# Editing a nanobody against a DUF6504 protein

The target is a DUF6504 domain-containing protein from Nocardiopsaceae.

Target sequence: MAGRDYGVPVQVWDHYGRPTRFAWQGRIHVVQQILDHWVTVREDYSGNGKRPERVFWRVRAGVGAGLGLYELRYDSTTEDWLLARTG

Starting nanobody, numbered consecutively along its chain: QVQLQESGGGLVQPGGSLRLSCAASGTTVSKHDMGWYRQAPGKERELVASIFPEGDTNYAESVEGRFTISRDNVKNTLYLQMNSLKPEDTAMYYCRDIWEDSWGQGTQVTVSS

The two are predicted to dock like this:
Amino acid sequence: MAGRDYGVPVQVWDHYGRPTRFAWQGRIHVVQQILDHWVTVREDYSGNGKRPERVFWRVRAGVGAGLGLYELRYDSTTEDWLLARTG
Amino acid sequence: QVQLQESGGGLVQPGGSLRLSCAASGTTVSKHDMGWYRQAPGKERELVASIFPEGDTNYAESVEGRFTISRDNVKNTLYLQMNSLKPEDTAMYYCRDIWEDSWGQGTQVTVSS
């Protein structure tokens, strides 16, 4: 079964690619800690240009009771961010 | 090189007030996501207040209505006004430039009942 992107689009503010906050469910989630990040190359890549990469960031973000664990994804081709996982 | 220097901590009775200051150099507080964090003994460091370049603010539920984050762009200084202090506010308070991921040394706030 091929992987699917079930995440939701989110607005992310970043510093040279590193997320610093994101907007989700009407709230701003400030990134308190980067726990991990990794890069994958998309399955459909066949061009000679820049590789179409997806960068994943596992973060602890939010404030107070809203503090939680999140996974954000950046796609270099579309230049968009998804909230890929909560928890 | 970003440098952040906190001041204004101290010993205060419950119900009292303090104003923390964070003097910044090597960065511009009005152009970066900035925050105040605190860490009580045996606990994880937590964000209590943040202010963004556009002027919007965000607070932890435990301090909302009692603490106010602000900045003075001329002095390049971040502030945390803390009112109605409670013993549970006792912690080391840290200033952070979130964009640069830079931290101050911290200033101790102790609320003694």

All structures and binding outcomes here come from computation, not measurement.

## CDR2 and the base of CDR3

The first round puts arginine in place of Ser50 and lysine in place of Arg96. The binder's Ser50 only grazes target Val30, while Arg96 hydrogen-bonds to the backbone of target Val31 and lies near the like-charged target Arg18. The model suggests that these edits leave affinity far lower than before. No reliable binding arrangement emerges. A long, charged side chain may fit poorly beside Val30, or lysine may not replace arginine's hydrogen bonding, but the two effects cannot be separated.

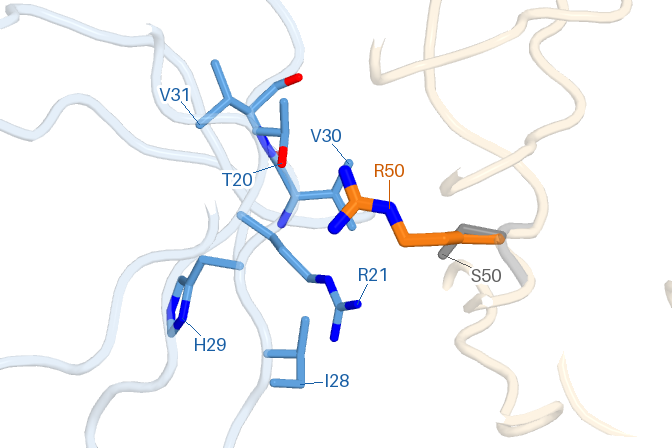
Arginine in place of Ser50, superimposed near target Arg21, Ile28 and Val30, with the old side chain gray, the new one orange and target residues blue. The close-ups each come from a single predicted structure, whose polar contacts are dashed; only those that persist from model to model count as bonds in the text.

## CDR3 beside target His15 and Arg18

Next comes aspartate in place of Trp99. The tryptophan rests against target Asp14, His15 and Thr20, and its backbone hydrogen-bonds to target Arg18. This variant is predicted to associate more readily than the starting design and becomes the running best. Aspartate keeps only the His15 contact and the backbone bond, so a smaller footprint need not be a worse one. Perhaps the bulky ring is awkward here, or a negative charge suits the nearby arginine.

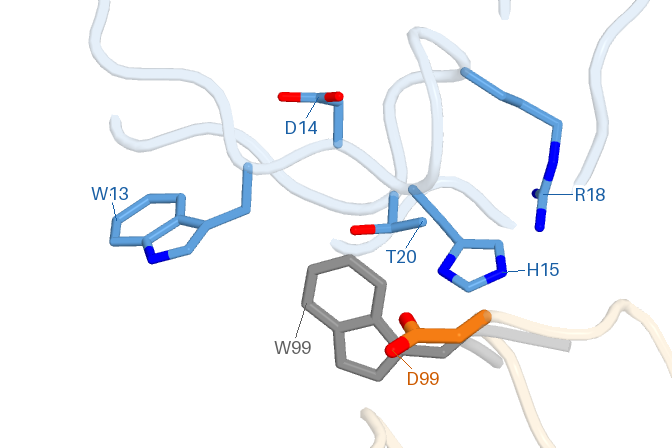
Aspartate in place of Trp99, with target Asp14, His15, Arg18 and Thr20.

The third round tries tyrosine in place of Asp99, which touches target His15 and bonds through its backbone to target Arg18. The prediction flags this edit as probably looser than the running best. Tyrosine keeps both contacts and adds a hydrogen bond to His15, but the binder's Ile98 loses its own backbone bond to Arg18 while gaining contact with target Val30. As with tryptophan, a large ring may sit uneasily in this loop.

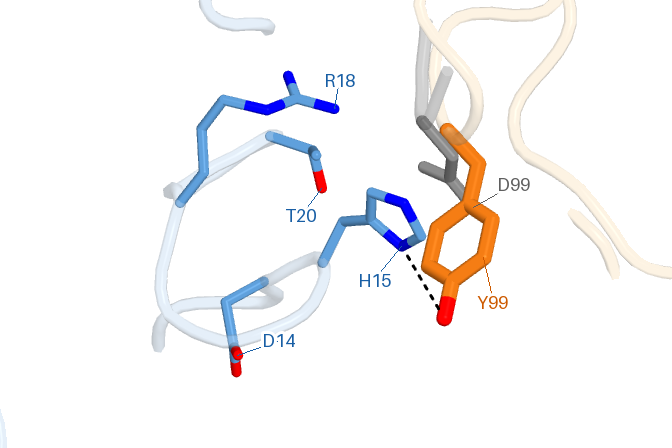
Tyrosine in place of Asp99, with target Asp14, His15, Arg18 and Thr20.

The fourth round pairs leucine in place of Ile98 with asparagine in place of Asp101. Ile98 lies against target Thr20 and makes a backbone hydrogen bond to target Arg18, which Asp101 just brushes. With these edits in place, the binder is predicted to underperform the running best. Leucine keeps the bond but loses Thr20, and asparagine stays marginal. The binder's Tyr37 gains a hydrogen bond to target Gln32, and its Arg96 is no longer close to Arg18. The lost packing or the lost negative charge could outweigh those gains.

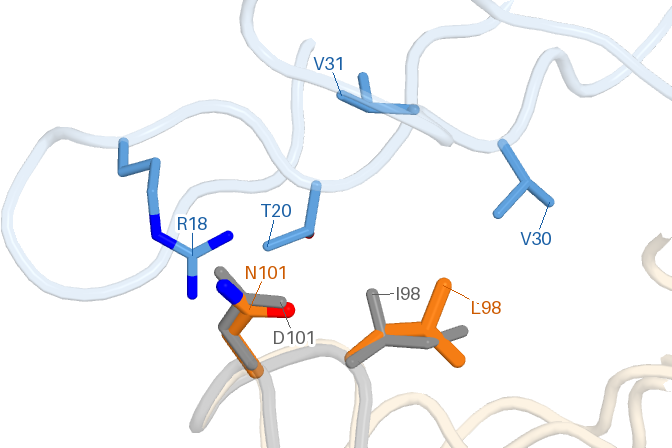
Leucine in place of Ile98 and asparagine in place of Asp101, with target Arg18, Thr20, Val30 and Val31.

The fifth round puts tyrosine in place of Asp101, again removing the acid that skims target Arg18. One would expect this variant to bind more weakly than the running best. The ring reaches target Gln33 and Ile34. The binder's Arg96 again leaves Arg18, and Ile98 trades its bond to Arg18 for contact with target Val30. Both replacements of Asp101 remove a negative charge, which hints that it helps near this arginine despite little direct contact.

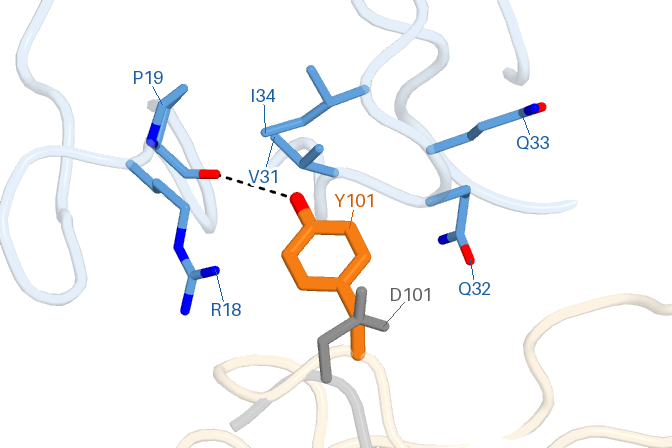
Tyrosine in place of Asp101, with target Arg18, Gln33 and Ile34.

## Around target Arg21 and Gln32

The sixth round puts serine in place of Pro53, a CDR2 residue at the fringe of target Arg21. The model suggests that this leaves affinity higher than before, and the edit is carried forward. Serine is just as peripheral, but contacts shift elsewhere. The binder's Arg45 gains a backbone hydrogen bond to target Gln32, Arg96 settles against Gln32, and Ile98 meets target Val30. Meanwhile, the binder's Leu47 no longer leans on Gln32, and its Asp33 gives up its hydrogen bond to target Thr20 and its packing against Arg21, keeping the salt bridge. Removing proline's rigid ring may let the nanobody seat itself differently.

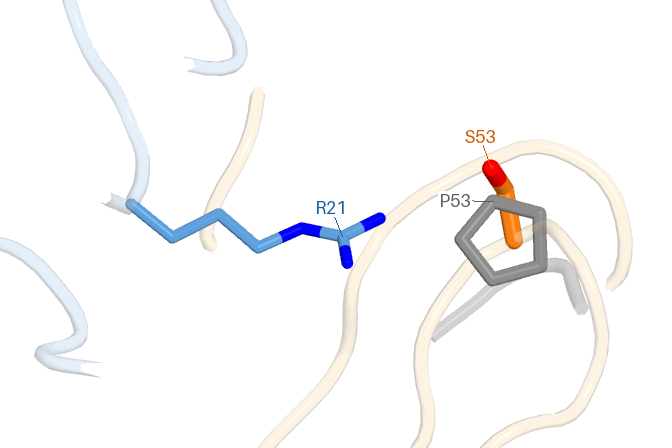
Serine in place of Pro53, with target Arg21.

The seventh round tries valine in place of Arg96, which now hydrogen-bonds to the backbone of target Val31 and Gln32 and lies along Gln32. This variant is predicted to associate far less readily than the running best. Valine makes no lasting target contact, and the nanobody docks differently. A short hydrocarbon side chain has neither arginine's reach nor its hydrogen-bond donors, so an anchor has probably gone.

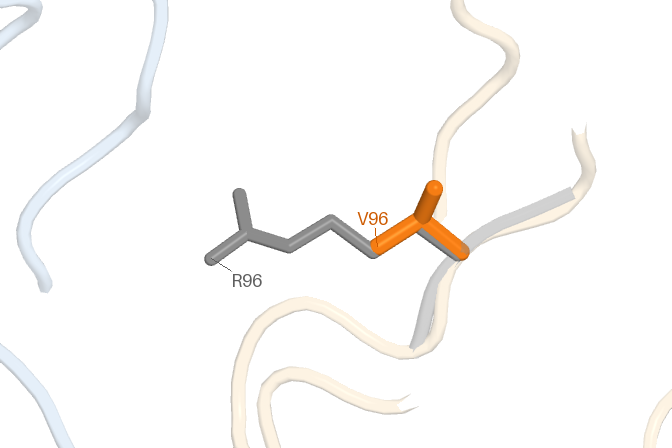
Valine in place of Arg96, superimposed, with no target residue near enough to draw.

In the eighth round, tyrosine goes in place of the binder's Asp33, the CDR1 residue that forms a salt bridge with target Arg21. The prediction flags this edit as probably much looser than the running best. The model cannot place the nanobody with confidence. Tyrosine removes the charge pairing and adds considerable bulk, and either could be damaging.

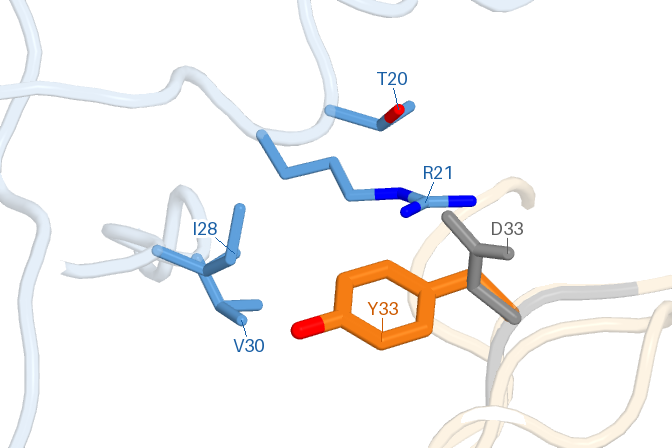
Tyrosine in place of Asp33, superimposed near target Thr20, Arg21, Ile28 and Val30.

The ninth round combines glutamate in place of the binder's Asp33 with aspartate in place of Ser53. Asp33 pairs with target Arg21, while Ser53 hardly reaches it. With these edits in place, the binder is predicted to fall far short of the running best. Again there is no dependable docking. Extra negative charge near an arginine is evidently no guarantee: glutamate may be too long for the salt bridge, or the added aspartate may repel the binder's neighboring acids.

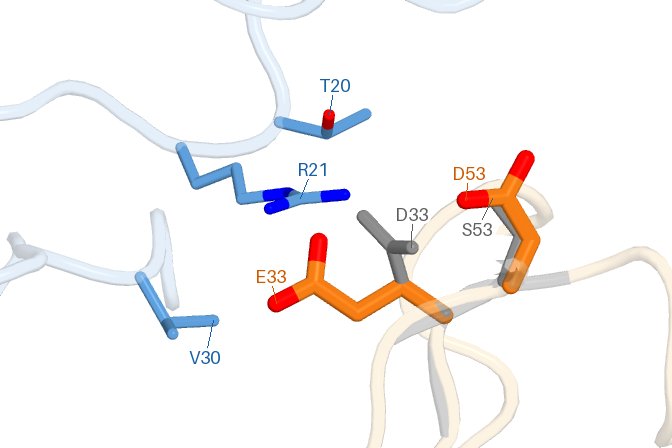
Glutamate in place of Asp33 and aspartate in place of Ser53, superimposed near target Thr20, Arg21 and Val30.

## The target's Ile28 strand and the CDR3 contacts

The tenth round brings glutamine in place of Asn58 and isoleucine in place of Asp99. In CDR2, Asn58 hydrogen-bonds to the backbone of target Ile28. Asp99 contacts target His15 and makes its backbone bond to target Arg18. One would expect this variant to bind more tightly than the running best, and both edits are kept. The hydrogen bonds survive, the longer glutamine also lies against target Arg27 and Ile28, and isoleucine touches target Thr20 as well as His15. Added packing plausibly explains the gain, though neither edit can claim it alone. Position 99 does not seem to require a charge.

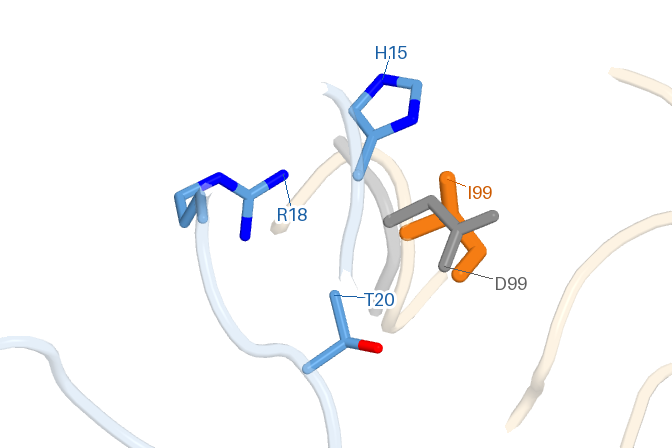
Isoleucine in place of Asp99, with target His15, Arg18 and Thr20.

The eleventh round tries tyrosine in place of Gln58, which lies across target Arg27 and Ile28 and bonds to the Ile28 backbone. The model suggests that this leaves affinity far lower than before. Tyrosine keeps the bond and the Ile28 contact but exchanges Arg27 for target Val63. A rigid ring may fit less well than a flexible amide, although the contacts do not explain so large a drop.

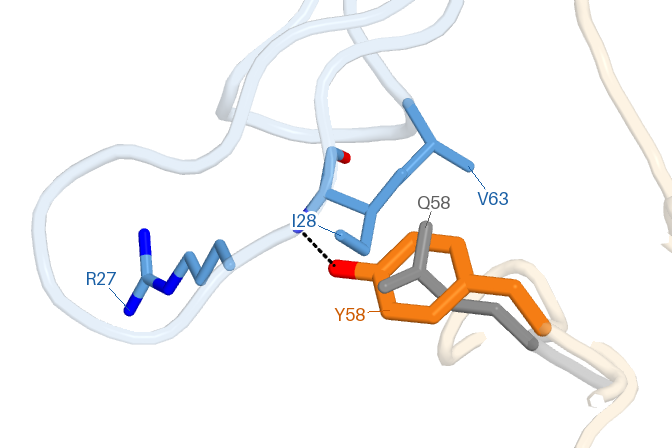
Tyrosine in place of Gln58, with target Arg27, Ile28 and Val63.

The twelfth round puts asparagine in place of Arg96, which bonds to the backbone of target Val31 and rests on target Gln32. The variant is predicted to associate far less readily than the running best. As with valine, the residue has no persistent partner and the binding orientation changes. Asparagine can donate hydrogen bonds, so polarity alone seems insufficient without arginine's length or charge.

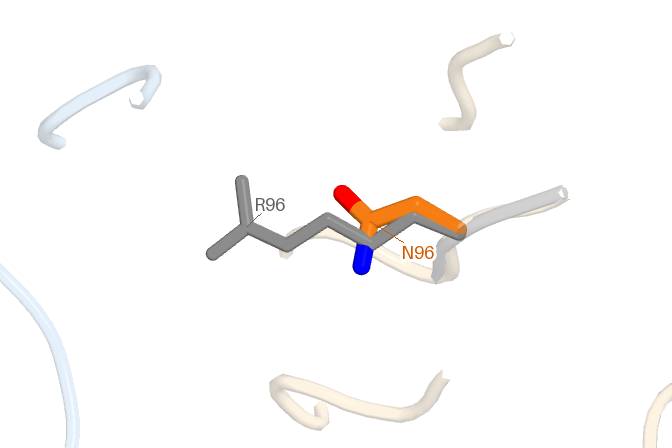
Asparagine in place of Arg96, superimposed, with no target residue near enough to draw.

The thirteenth round puts leucine in place of both Arg96 and Ile99. The arginine holds target Val31 and Gln32, and the isoleucine engages target His15, Thr20 and Arg18. The prediction flags this pair as probably much looser than the running best. Leu96 finds no stable contact, Leu99 loses Thr20 while keeping the rest, and the binder's Leu47 parts from target Val63. Given the single edits at 96, losing arginine is the likelier cause.

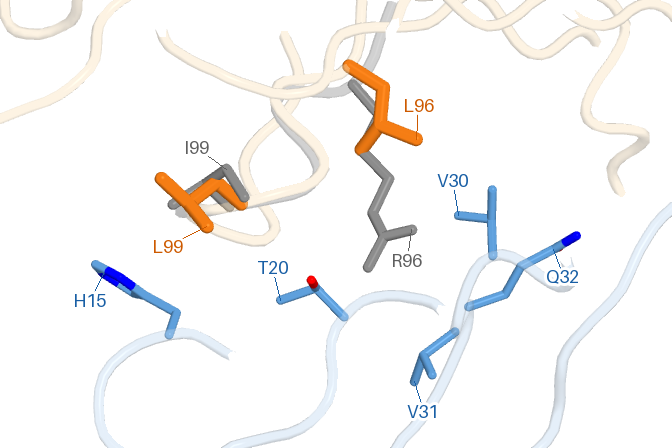
Leucine in place of Arg96 and Ile99, with target His15, Thr20, Val30, Val31 and Gln32.

## Across the CDR1, CDR2 and CDR3 contacts

The fourteenth round joins glutamate in place of the binder's Asp33 with leucine in place of Arg96. The old residues supply a salt bridge to target Arg21 and the hold on target Val31 and Gln32. With both edits in place, the binder is predicted to underperform the running best by a wide margin. No trustworthy complex results, probably because both anchoring sites are disturbed together.

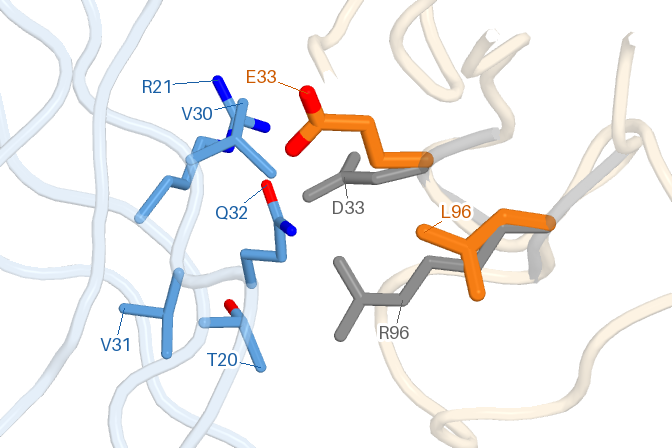
Glutamate in place of Asp33 and leucine in place of Arg96, superimposed near target Arg21, Val31 and Gln32.

The fifteenth round tries tyrosine in place of Phe52 and tryptophan in place of Tyr59. Phe52 nestles among target Arg21, Ile28 and Val30, and Tyr59 makes a backbone hydrogen bond to target Arg27. One would expect this variant to bind more weakly than the running best. Both new residues keep those contacts, while at target Gln32 the binder gains a hydrogen bond from Tyr37 and loses packing from Arg96. The added hydroxyl may be unwelcome in a largely nonpolar patch, but the contacts leave the cause unclear.

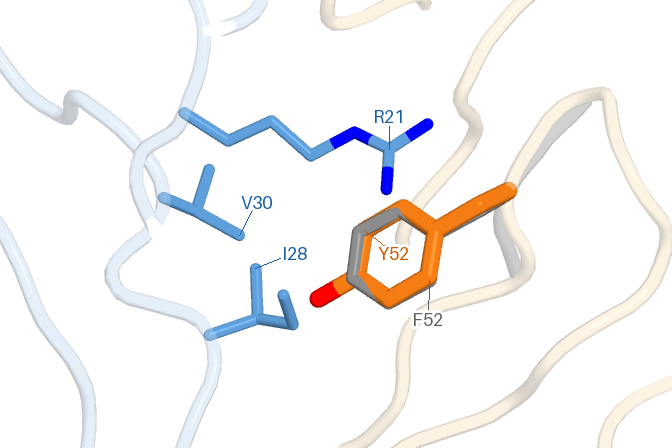
Tyrosine in place of Phe52, with target Arg21, Ile28 and Val30.

The sixteenth round puts asparagine in place of Gln58 and arginine in place of Glu100. Gln58 spans target Arg27 and Ile28, whereas Glu100 only skirts target His15. The model suggests that these edits leave affinity lower than before. Asparagine keeps the bond to the Ile28 backbone but loses the packing, and Arg100 grazes target Arg18. The binder's Glu44 gains a salt bridge with target Arg60. Reduced packing, like-charge repulsion or both may outweigh it.

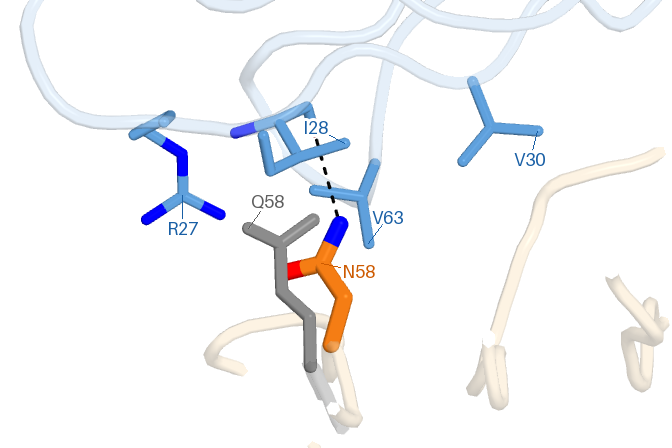
Asparagine in place of Gln58, with target Arg27, Ile28, Val30 and Val63.

The seventeenth round pairs lysine in place of Gln58 with threonine in place of Ile99. Gln58 engages target Arg27 and Ile28, and Ile99 engages target His15, Thr20 and Arg18. This variant is predicted to associate far less readily than the running best. Lysine loses the hydrogen bond and only brushes target Ile28 and Val63, while threonine loses Thr20. The binder's Glu100 gains a hydrogen bond to His15, but Arg96 slips off target Gln32. Both edited sites lose contact, and lysine's charge may also sit badly near Arg27.

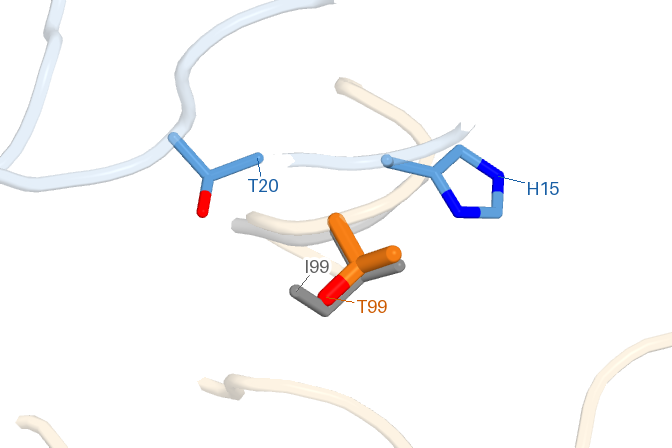
Threonine in place of Ile99, with target His15 and Thr20.

The eighteenth round puts serine in place of the binder's Asp33 and proline in place of Phe52. Both old residues meet target Arg21, and the phenylalanine also covers target Ile28 and Val30. The prediction flags these edits as probably much looser than the running best. The model settles on no credible arrangement, plausibly because the charge pair and the aromatic cover vanish together.

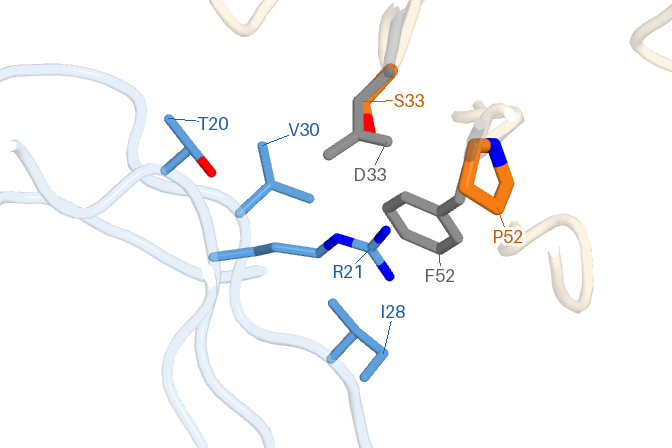
Serine in place of Asp33 and proline in place of Phe52, superimposed near target Thr20, Arg21, Ile28 and Val30.

## What this target wants

The best design overall comes from the tenth round, with serine in place of Pro53, glutamine in place of Asn58 and isoleucine in place of Trp99. Its interface is modelled with confidence, and it is predicted to bind far better than the starting design.

Final sequence: QVQLQESGGGLVQPGGSLRLSCAASGTTVSKHDMGWYRQAPGKERELVASIFSEGDTQYAESVEGRFTISRDNVKNTLYLQMNSLKPEDTAMYYCRDIIEDSWGQGTQVTVSS

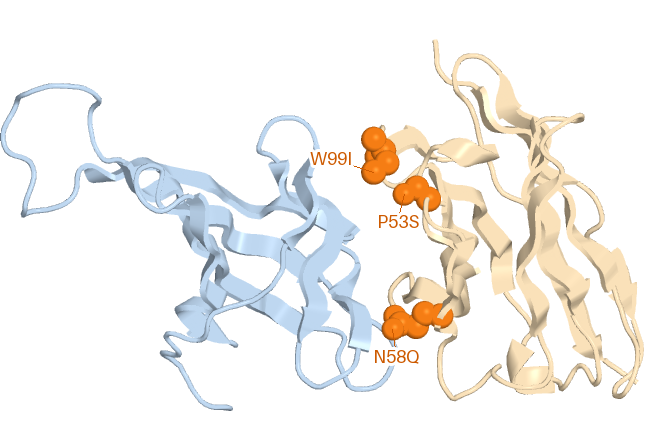
The whole final complex, with the target pale blue, the binder pale orange and side chains that differ from the start as orange spheres.

The predictions favor keeping the binder's Asp33, which joins Glu54 in pairing with target Arg21, and its Arg96, which reaches the backbone of target Val31 and lies against Gln32. Every variant that replaces Asp33 or Arg96 is predicted to be far weaker, although the conservative glutamate and lysine edits appear only alongside others.

Between these anchors, the predictions favor nonpolar cover for target Val30 from the binder's Leu47, Phe52 and Ile98. Binder Tyr37 and Arg45 engage target Gln32, and Tyr59 bonds to target Arg27. On the binder, position 58 seems to suit a long, neutral amide that both bonds to and lies against target Ile28. Position 99 suits a medium-sized side chain, with isoleucine meeting target His15 and Thr20. Serine is preferred to proline at 53, and the acids at 100 and 101 look worth keeping.

The predictions argue against large rings at binder positions 33, 58, 99 and 101, and more tentatively against new positive charges near the target's arginines. Several variants gain a hydrogen bond or salt bridge yet are predicted to bind more weakly, so the designs favored are those that add packing while leaving the anchors in place.